Substitutions in a minibinder against a Eubacteriales CheW domain protein

Target CheW domain protein: MSTNQVIVFELGDIRYCVDILKTQEIMRMVEVTPVNEENDKAKGIINLRNELIPIINTAHLLRLSEQAESNETRIIVVESNKKKVGLIVDRVLEVGTYTLEEMEEMKAVASADTSFIRGIIKKKEHLWLMLNLDQIA

Starting minibinder, 87 residues: MKLSKSTKLSPDIRVLILDYFIRQAQKLMKKERSKEVEKELKEYATEAYEMGDVSKEILKKNPKDAKHLAIVKKMVKEFDKEYKKYQ

Modelled complex:
């Protein structure tokens, strides 16, 4: 039996996840140095241990309504293809596991832009929408 | 609280989730019939119809979502034809 691990988090009332093996750390919100980029999904940059890391407004990237920042807001620092980014999320719920049987990889769906979602994990009471980190970083 | 009724789903994610429910139902329609298969199939079909119906109501409120509305209508119509034929 193959078991995979993810960080499960929320944007609004919907559950998403990212591969734990690509997760560097989870941190509280910090002041983000703004960038004035038109092509960017980045809110700005932070300096984390002498490394400049772009901080992504994840809800904005997925074209969702944003929630106000709260004491539950977190930054998930992930790495894909040797690029680090911080994902702003509304709260982190758990380290979850899934089996390959629970996972459905997503293909392009008509004209919908689903490039940021790698697939859906079906748990008993919930769906977890797995982010495609290669498309985000 | 139903996933379909969330105000936090984008039009693209609505299409993705609807597609997921339909594909799970389609896989079950290909299996040998049994009480267990038909129960699970009905559950996914119910989710597909619910997601489809609620998504149509939400998407029609914004002219910018007309493309997604058309996609959802087509997906539900084609699934409905397929599922009724199976039944």
């Amino acid at each position: 039996m193959s078991t995979n691990q993810v960080i499960v988090f929320e944007l609004g009332d919907i559950r998403y996840c990212v591969d734990i093996l690509k997760t560097q750390e989870i941190m509280r919100m910090v002041e983000v140095t703004p960038v004035n980029e038109e092509n960017d999904k980045a809110k700005g940059i932070i300096n984390l241990r002498n490394e400049l890391i772009p901080i992504i407004n994840t809800a904005h990237l997925l074209r969702l309504s944003e929630q106000a920042e709260s004491n539950e807001t977190r930054i998930i620092v992930v790495e894909s293809n040797k690029k680090k980014v911080g994902l702003i999320v509304d709260r982190v719920l758990e380290v979850g596991t899934y089996t390959l049987e629970e996972m459905e990889e997503m293909k392009a769906v008509a004209s919908a832009d689903t490039s940021f979602i790698r697939g859906i994990i079906k748990k008993k009471e919930h769906l977890w929408l797995m982010l495609n980190l290669d498309q985000i970083a | 609280m139903k996933l379909s009724k969330s105000t936090k789903l984008s039009p693209d994610i609505r299409v993705l989730i609807l597609d997921y429910f339909i594909r799970q139902a389609q896989k079950l329609m290909k299996k040998e019939r049994s009480k267990e298969v038909e129960k699970e199939l009905k559950e996914y079909a119910t989710e597909a119809y619910e997601m489809g119906d609620v998504s149509k109501e939400i998407l029609k409120k914004n002219p910018k979502d007309a493309k997604h509305l058309a996609i959802v209508k087509k997906m539900v119509k084609e699934f409905d034809k397929e599922y009724k034929k199976y039944q």

The site spans target strands carrying Ile14, Glu104, Ile120 and Leu127, and loops around Asp13, Ser65 and Val109 to Thr114. The binder meets it with its N-terminal loop, helix 1 and part of helix 3. All structures and binding effects here are predictions and may be mistaken. Each design modifies the baseline, the best binder so far.

1. With p.Lys8Gln/p.Ile13Thr/p.Lys67Leu, predicted affinity falls sharply. Gln8, in the N-terminal loop, stays against target Gly12 and hydrogen-bonds to target Gln67. However, Ile13 in helix 1 rested on target Tyr16, whereas Thr13 only grazes target Leu129, and Leu67 in helix 3 loses contact with target Ser111. The lost packing may outweigh the new bond.

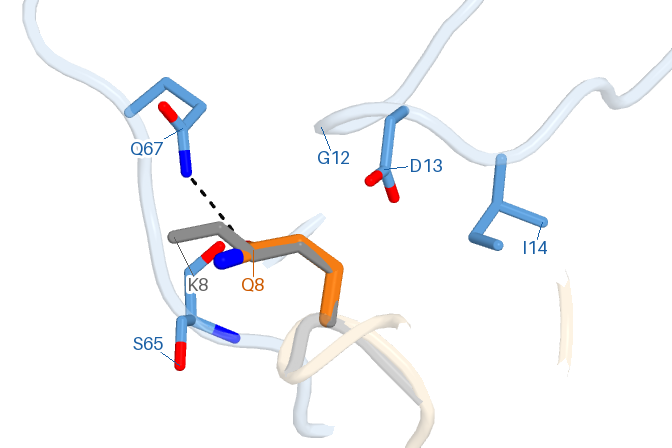
Binder p.Lys8Gln near target Gly12 and Gln67, with the old side chain gray, the new one orange and target residues blue. Dashes in these pictures mark polar contacts in a single prediction; the discussion ignores those that don't recur across predictions.

2. The p.Gln24Met/p.Ile71Ala design is a better predicted binder. In helix 1, Met24 packs against target Glu104, which glutamine hardly reached. In helix 3, Ala71 withdraws from target Ser111, and binder His68 gains a hydrogen bond to that serine's backbone. Either added packing or added room could help. Both substitutions enter the baseline.

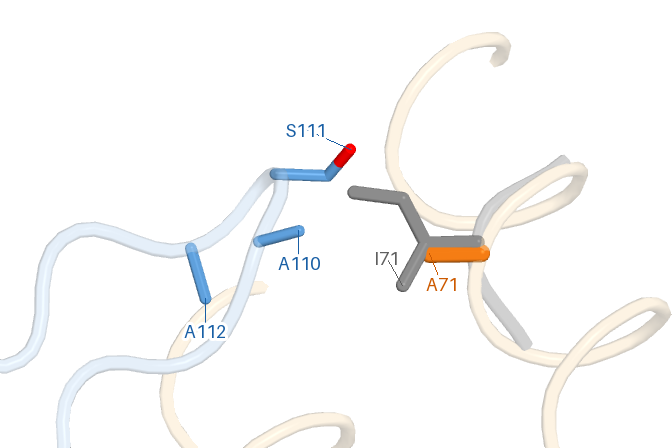
Binder p.Ile71Ala beside target Ala110, Ser111 and Ala112.

3. Predicted affinity is much lower for p.Leu9Val/p.Ile13Lys/p.Ile17Met. Loop residue 9 still meets target Ile14, and Met17 in helix 1 remains peripheral. Lys13 leaves target Leu129 for target Ile14 and hydrogen-bonds to the backbone of target Leu62. A charge among these hydrophobic side chains is plausibly costly, since it must shed water.

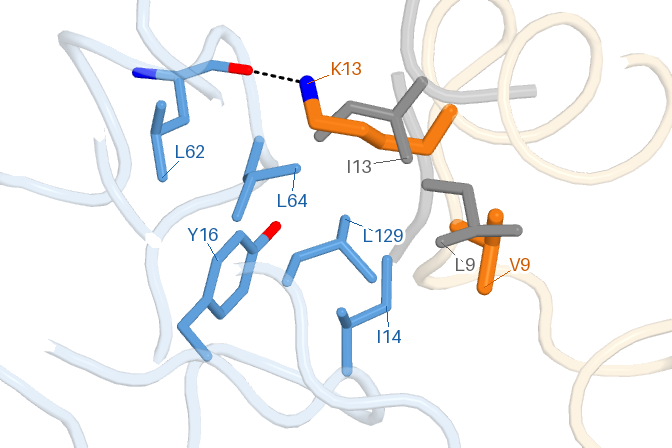
Binder p.Ile13Lys/p.Leu9Val near target Ile14, Leu62 and Leu129.

4. By the model, p.Thr7Ile/p.Ser10Gln/p.Asp12Thr is far less likely to bind. In the loop, Ile7 loses a faint contact with target Ser65, while Gln10 hydrogen-bonds to it and packs on target Leu64. In helix 1, Thr12 removes a like-charge pairing with target Asp113 but forfeits the hydrogen bond to its backbone. Binder residues 12 and 15 both leave target Ala112, suggesting a loosened hold on that loop.

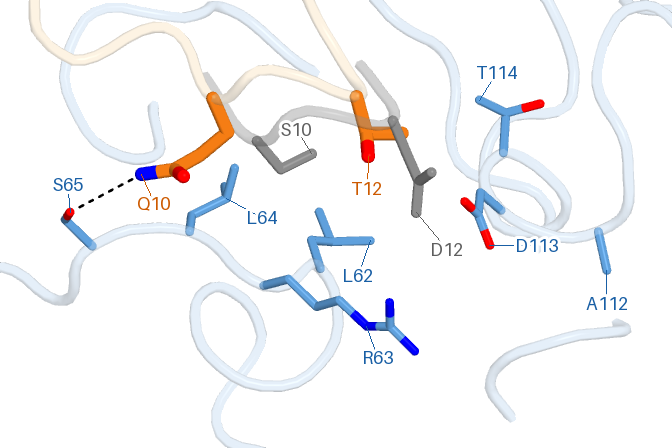
Binder p.Asp12Thr/p.Ser10Gln near target Leu64, Ser65, Ala112 and Asp113.

5. With p.Lys8Tyr/p.Gln87Asn, predicted affinity rises. Lys8 hydrogen-bonded to target Gln67; Tyr8 instead lies against target Gly12, Ser65 and Gln67. A flat ring suits the backbone that a glycine leaves exposed. C-terminal residue 87 makes no lasting contact in either form, so tyrosine is the likelier contributor. Both are carried forward.

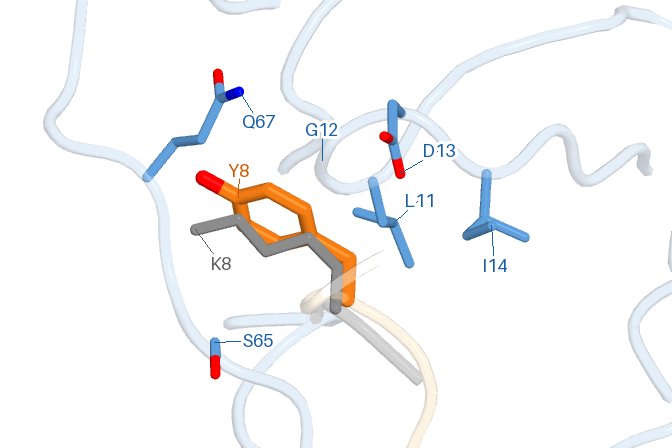
Binder p.Lys8Tyr beside target Gly12, Ser65 and Gln67.

6. The p.Tyr8Gln/p.Tyr20Phe design is a much poorer predicted binder. Gln8 gives up the ring's contacts and meets only target Asp13. In helix 1, Phe20 keeps target Glu104, Ile120 and Leu127 and adds Met106 and Lys122. This points toward position 8, although the missing hydroxyl at 20 may also matter.

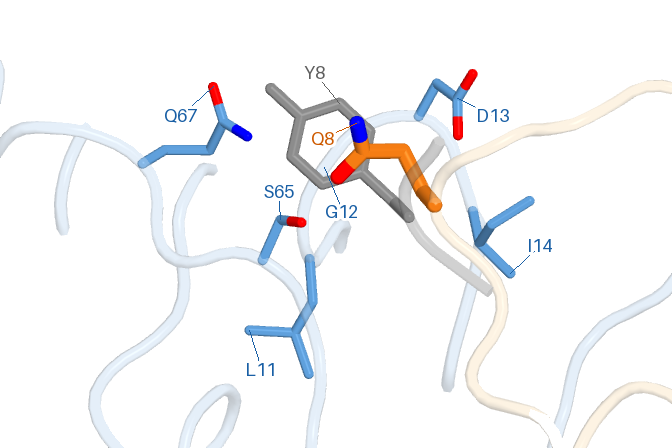
Binder p.Tyr8Gln near target Gly12, Asp13, Ser65 and Gln67.

7. Predicted affinity falls steeply with p.Val15Ile/p.Met24Phe/p.Lys27Arg, all in helix 1. Ile15 adds target Val109 to its contact with Ala112, and Phe24 stays on target Glu104. Arg27 preserves the salt bridge to that glutamate but approaches target Lys107, and binder His68 loses its hydrogen bond. Repulsion is possible, but the contacts do not clearly explain so large a loss.

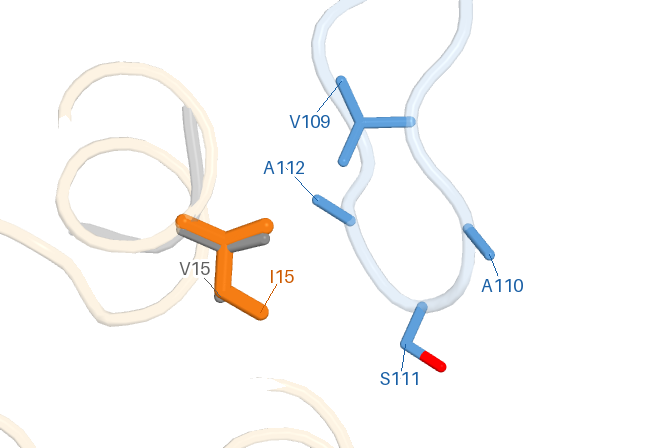
Binder p.Val15Ile beside target Val109 and Ala112.

8. For p.Met1Arg/p.Ser6Met/p.Arg23His, predicted affinity is far lower. In the loop, Arg1 loses a marginal contact, and Met6 replaces a hydrogen bond to target Asp13 with packing. In helix 1, His23 hydrogen-bonds to target Glu104 where arginine formed a salt bridge. Weaker polar pairing with both carboxylates may be responsible.

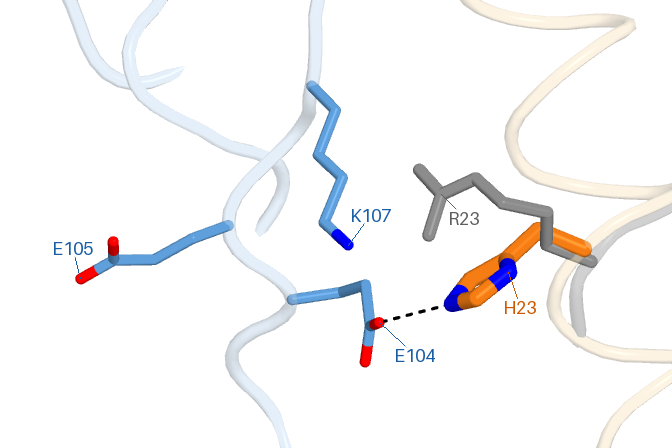
Binder p.Arg23His near target Glu104, Glu105 and Lys107.

9. The model makes p.Phe21Trp/p.Lys27Gln/p.Tyr44Phe much less likely to bind. In helix 1, the bulkier Trp21 shifts from target Leu127 to Lys122, and neutral Gln27 loses the salt bridge to target Glu104. In helix 2, Phe44 drops tyrosine's contact with target Lys122. Any of these losses could contribute.

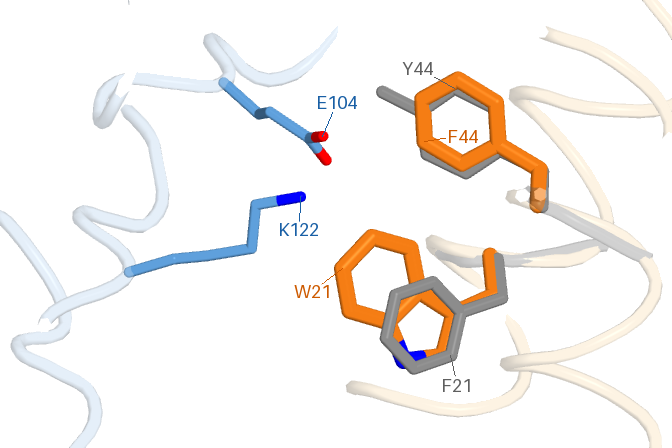
Binder p.Phe21Trp/p.Tyr44Phe near target Glu104 and Lys122, with the old binder laid onto the new pose.

10. With p.Ser10Met/p.Arg23Gln, predicted affinity again falls a long way. Met10 packs on target Arg63 and Leu64, which the loop's serine only brushed, but binder Tyr8 leaves target Ser65. Gln23 gives up the salt bridge and scarcely reaches target Glu104. Either the lost charge or a disturbed loop could be the cause.

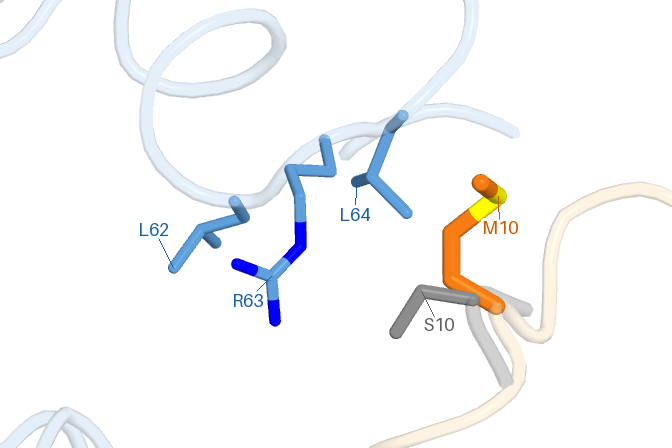
Binder p.Ser10Met beside target Leu62, Arg63 and Leu64.

11. Predicted affinity is essentially unchanged by p.Thr7Lys/p.Met24Gln/p.Asp65Asn. Lys7 keeps the loop's backbone hydrogen bond to target Ser65, and binder residue 65, in another loop, stays clear of the target. Gln24 retreats from target Glu104, and binder Arg23 loses its salt bridge there. Neither that bridge nor Met24 therefore seems indispensable. The baseline is kept.

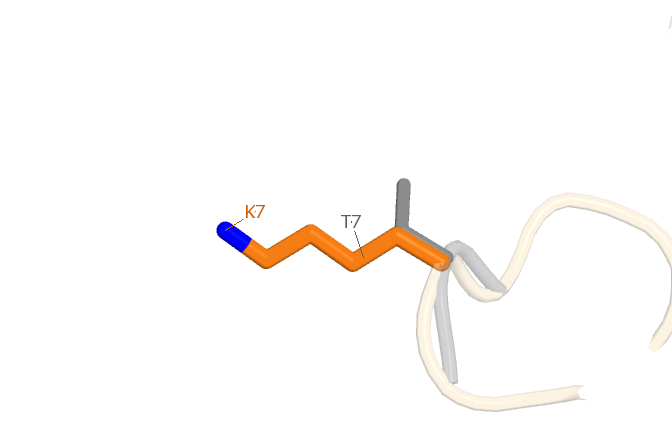
Binder p.Thr7Lys, with no target residue close enough to be drawn.

12. The p.Lys5Arg/p.Thr7Lys/p.Asp19Ala design has higher predicted affinity. Loop residue Arg5 makes no lasting contact, and Lys7 retains the backbone bond. In helix 1, Ala19 packs on target Val109 as aspartate did, but without holding a charge against a hydrophobic side chain, a plausible benefit. Binder Arg23 gains target Met106, while binder Leu3 and His68 lose contacts. All three substitutions join the baseline.

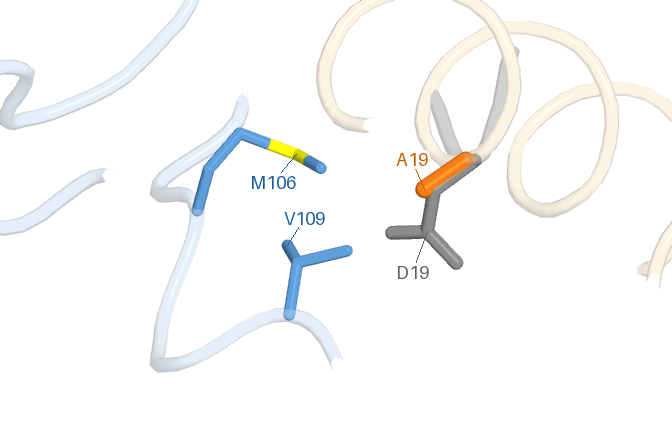
Binder p.Asp19Ala beside target Met106 and Val109.

13. Introducing p.Lys7Met/p.Leu9Arg into the loop gives a far poorer predicted binder. Met7 loses the backbone bond to target Ser65, and Arg9 abandons target Ile14, which leucine covered. The loop probably needs this hydrophobic footing. A salt bridge gained between binder Asp12 and target Arg63 does not compensate.

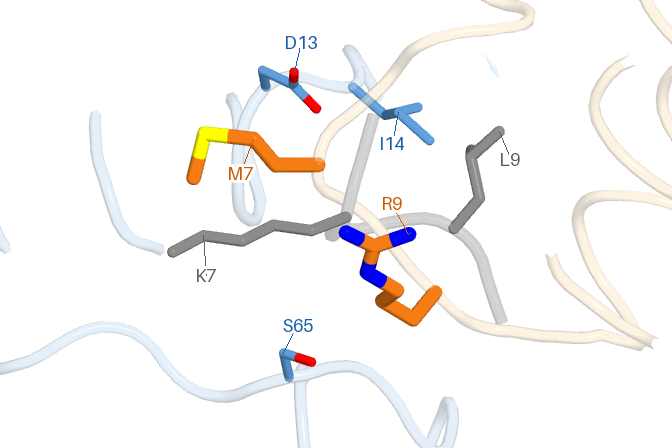
Binder p.Leu9Arg/p.Lys7Met near target Asp13, Ile14 and Ser65.

14. Predicted affinity falls greatly with p.Ser6Trp/p.Val15Met. Trp6 still touches target Ile14 but lacks serine's hydrogen bond to target Asp13, and Met15 leaves target Ala112. Binder Lys7 and Tyr8 also lose their hold on target Ser65, and Tyr8 leaves target Gly12, suggesting that the bulky ring displaces the loop.

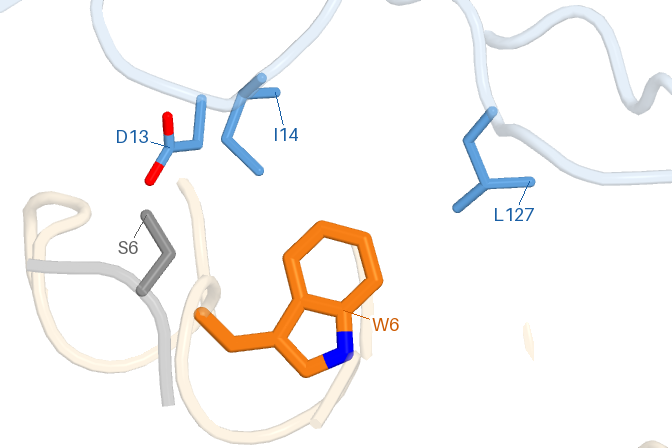
Binder p.Ser6Trp near target Asp13, Ile14 and Leu127.

15. By the model, p.Val15Gln/p.Ile17Ala/p.Lys67Phe is much less likely to bind. In helix 1, Gln15 puts a polar amide against target Ala112, and Ala17 loses light contacts with target Ile120 and Leu127. In helix 3, Phe67 only skims target Ser111, where lysine packed. These modest changes do not single out a cause.

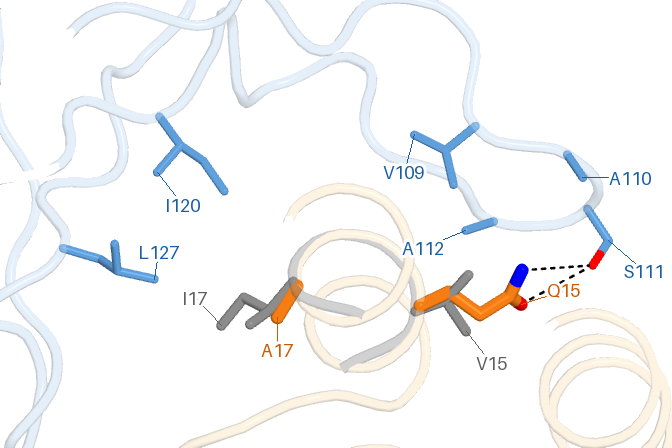
Binder p.Val15Gln/p.Ile17Ala near target Ala112, Ile120 and Leu127.

16. With p.Tyr8Phe/p.Val15Ile, predicted affinity stays about level, and the baseline stands. Phe8 keeps target Gly12 and Ser65 and adds Gln67, suggesting that the ring matters more than the hydroxyl. Ile15 meets target Ala112 as valine did. Its tolerance here shifts suspicion in design 7 toward Phe24 or Arg27.

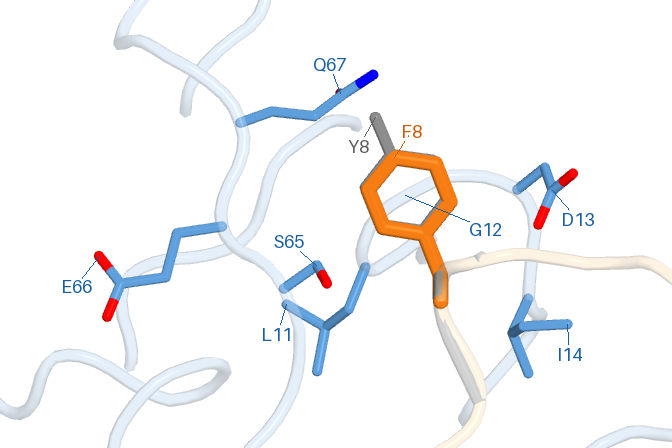
Binder p.Tyr8Phe beside target Gly12, Ser65 and Gln67.

The best overall is design 12, a far better predicted binder than the start, with a confidently modelled interface. It carries p.Lys5Arg/p.Thr7Lys/p.Lys8Tyr/p.Asp19Ala/p.Gln24Met/p.Ile71Ala/p.Gln87Asn.

Final minibinder: MKLSRSKYLSPDIRVLILAYFIRMAQKLMKKERSKEVEKELKEYATEAYEMGDVSKEILKKNPKDAKHLAAVKKMVKEFDKEYKKYN

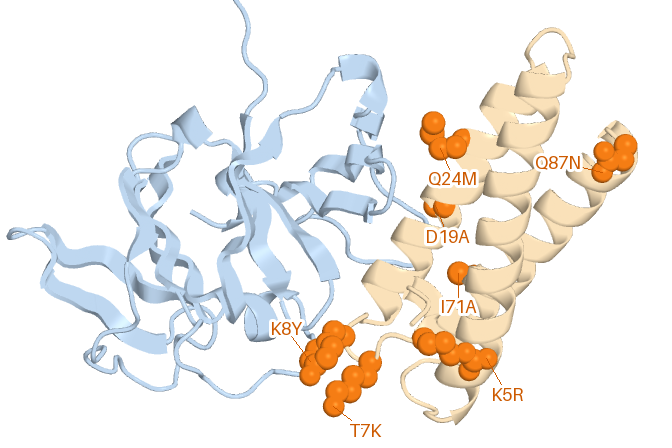
The final complex, with the target pale blue, the binder pale orange and side chains that differ from the start as orange spheres.

The predictions favor a hydrophobic face on binder helix 1. Ile13, Leu16 (never varied), Tyr20 and Phe21 together cover target Met106, Ile117, Ile120, Leu127 and Leu129. Valine or isoleucine at binder position 15 suits target Ala112, and a small, uncharged residue at 19 appears to suit target Val109. In the binder's N-terminal loop, they favor an aromatic ring at 8 against target Gly12 and Ser65, and leucine at 9 on target Ile14.

The favored polar contacts lie around this core: binder Ser6 with target Asp13, binder Asp12 with the backbone of target Asp113, and binder Arg23 and Lys27 with target Glu104. In binder helix 3, Lys67 rests on target Ser111, and alanine is accommodated at 71. Because substitutions came in groups, individual preferences remain inferences. With that caution, the predictions argue against bulk at binder positions 6 and 10, glutamine at 8, polar or charged residues at 9 and 13, and removing the positive charge at 23 or 27.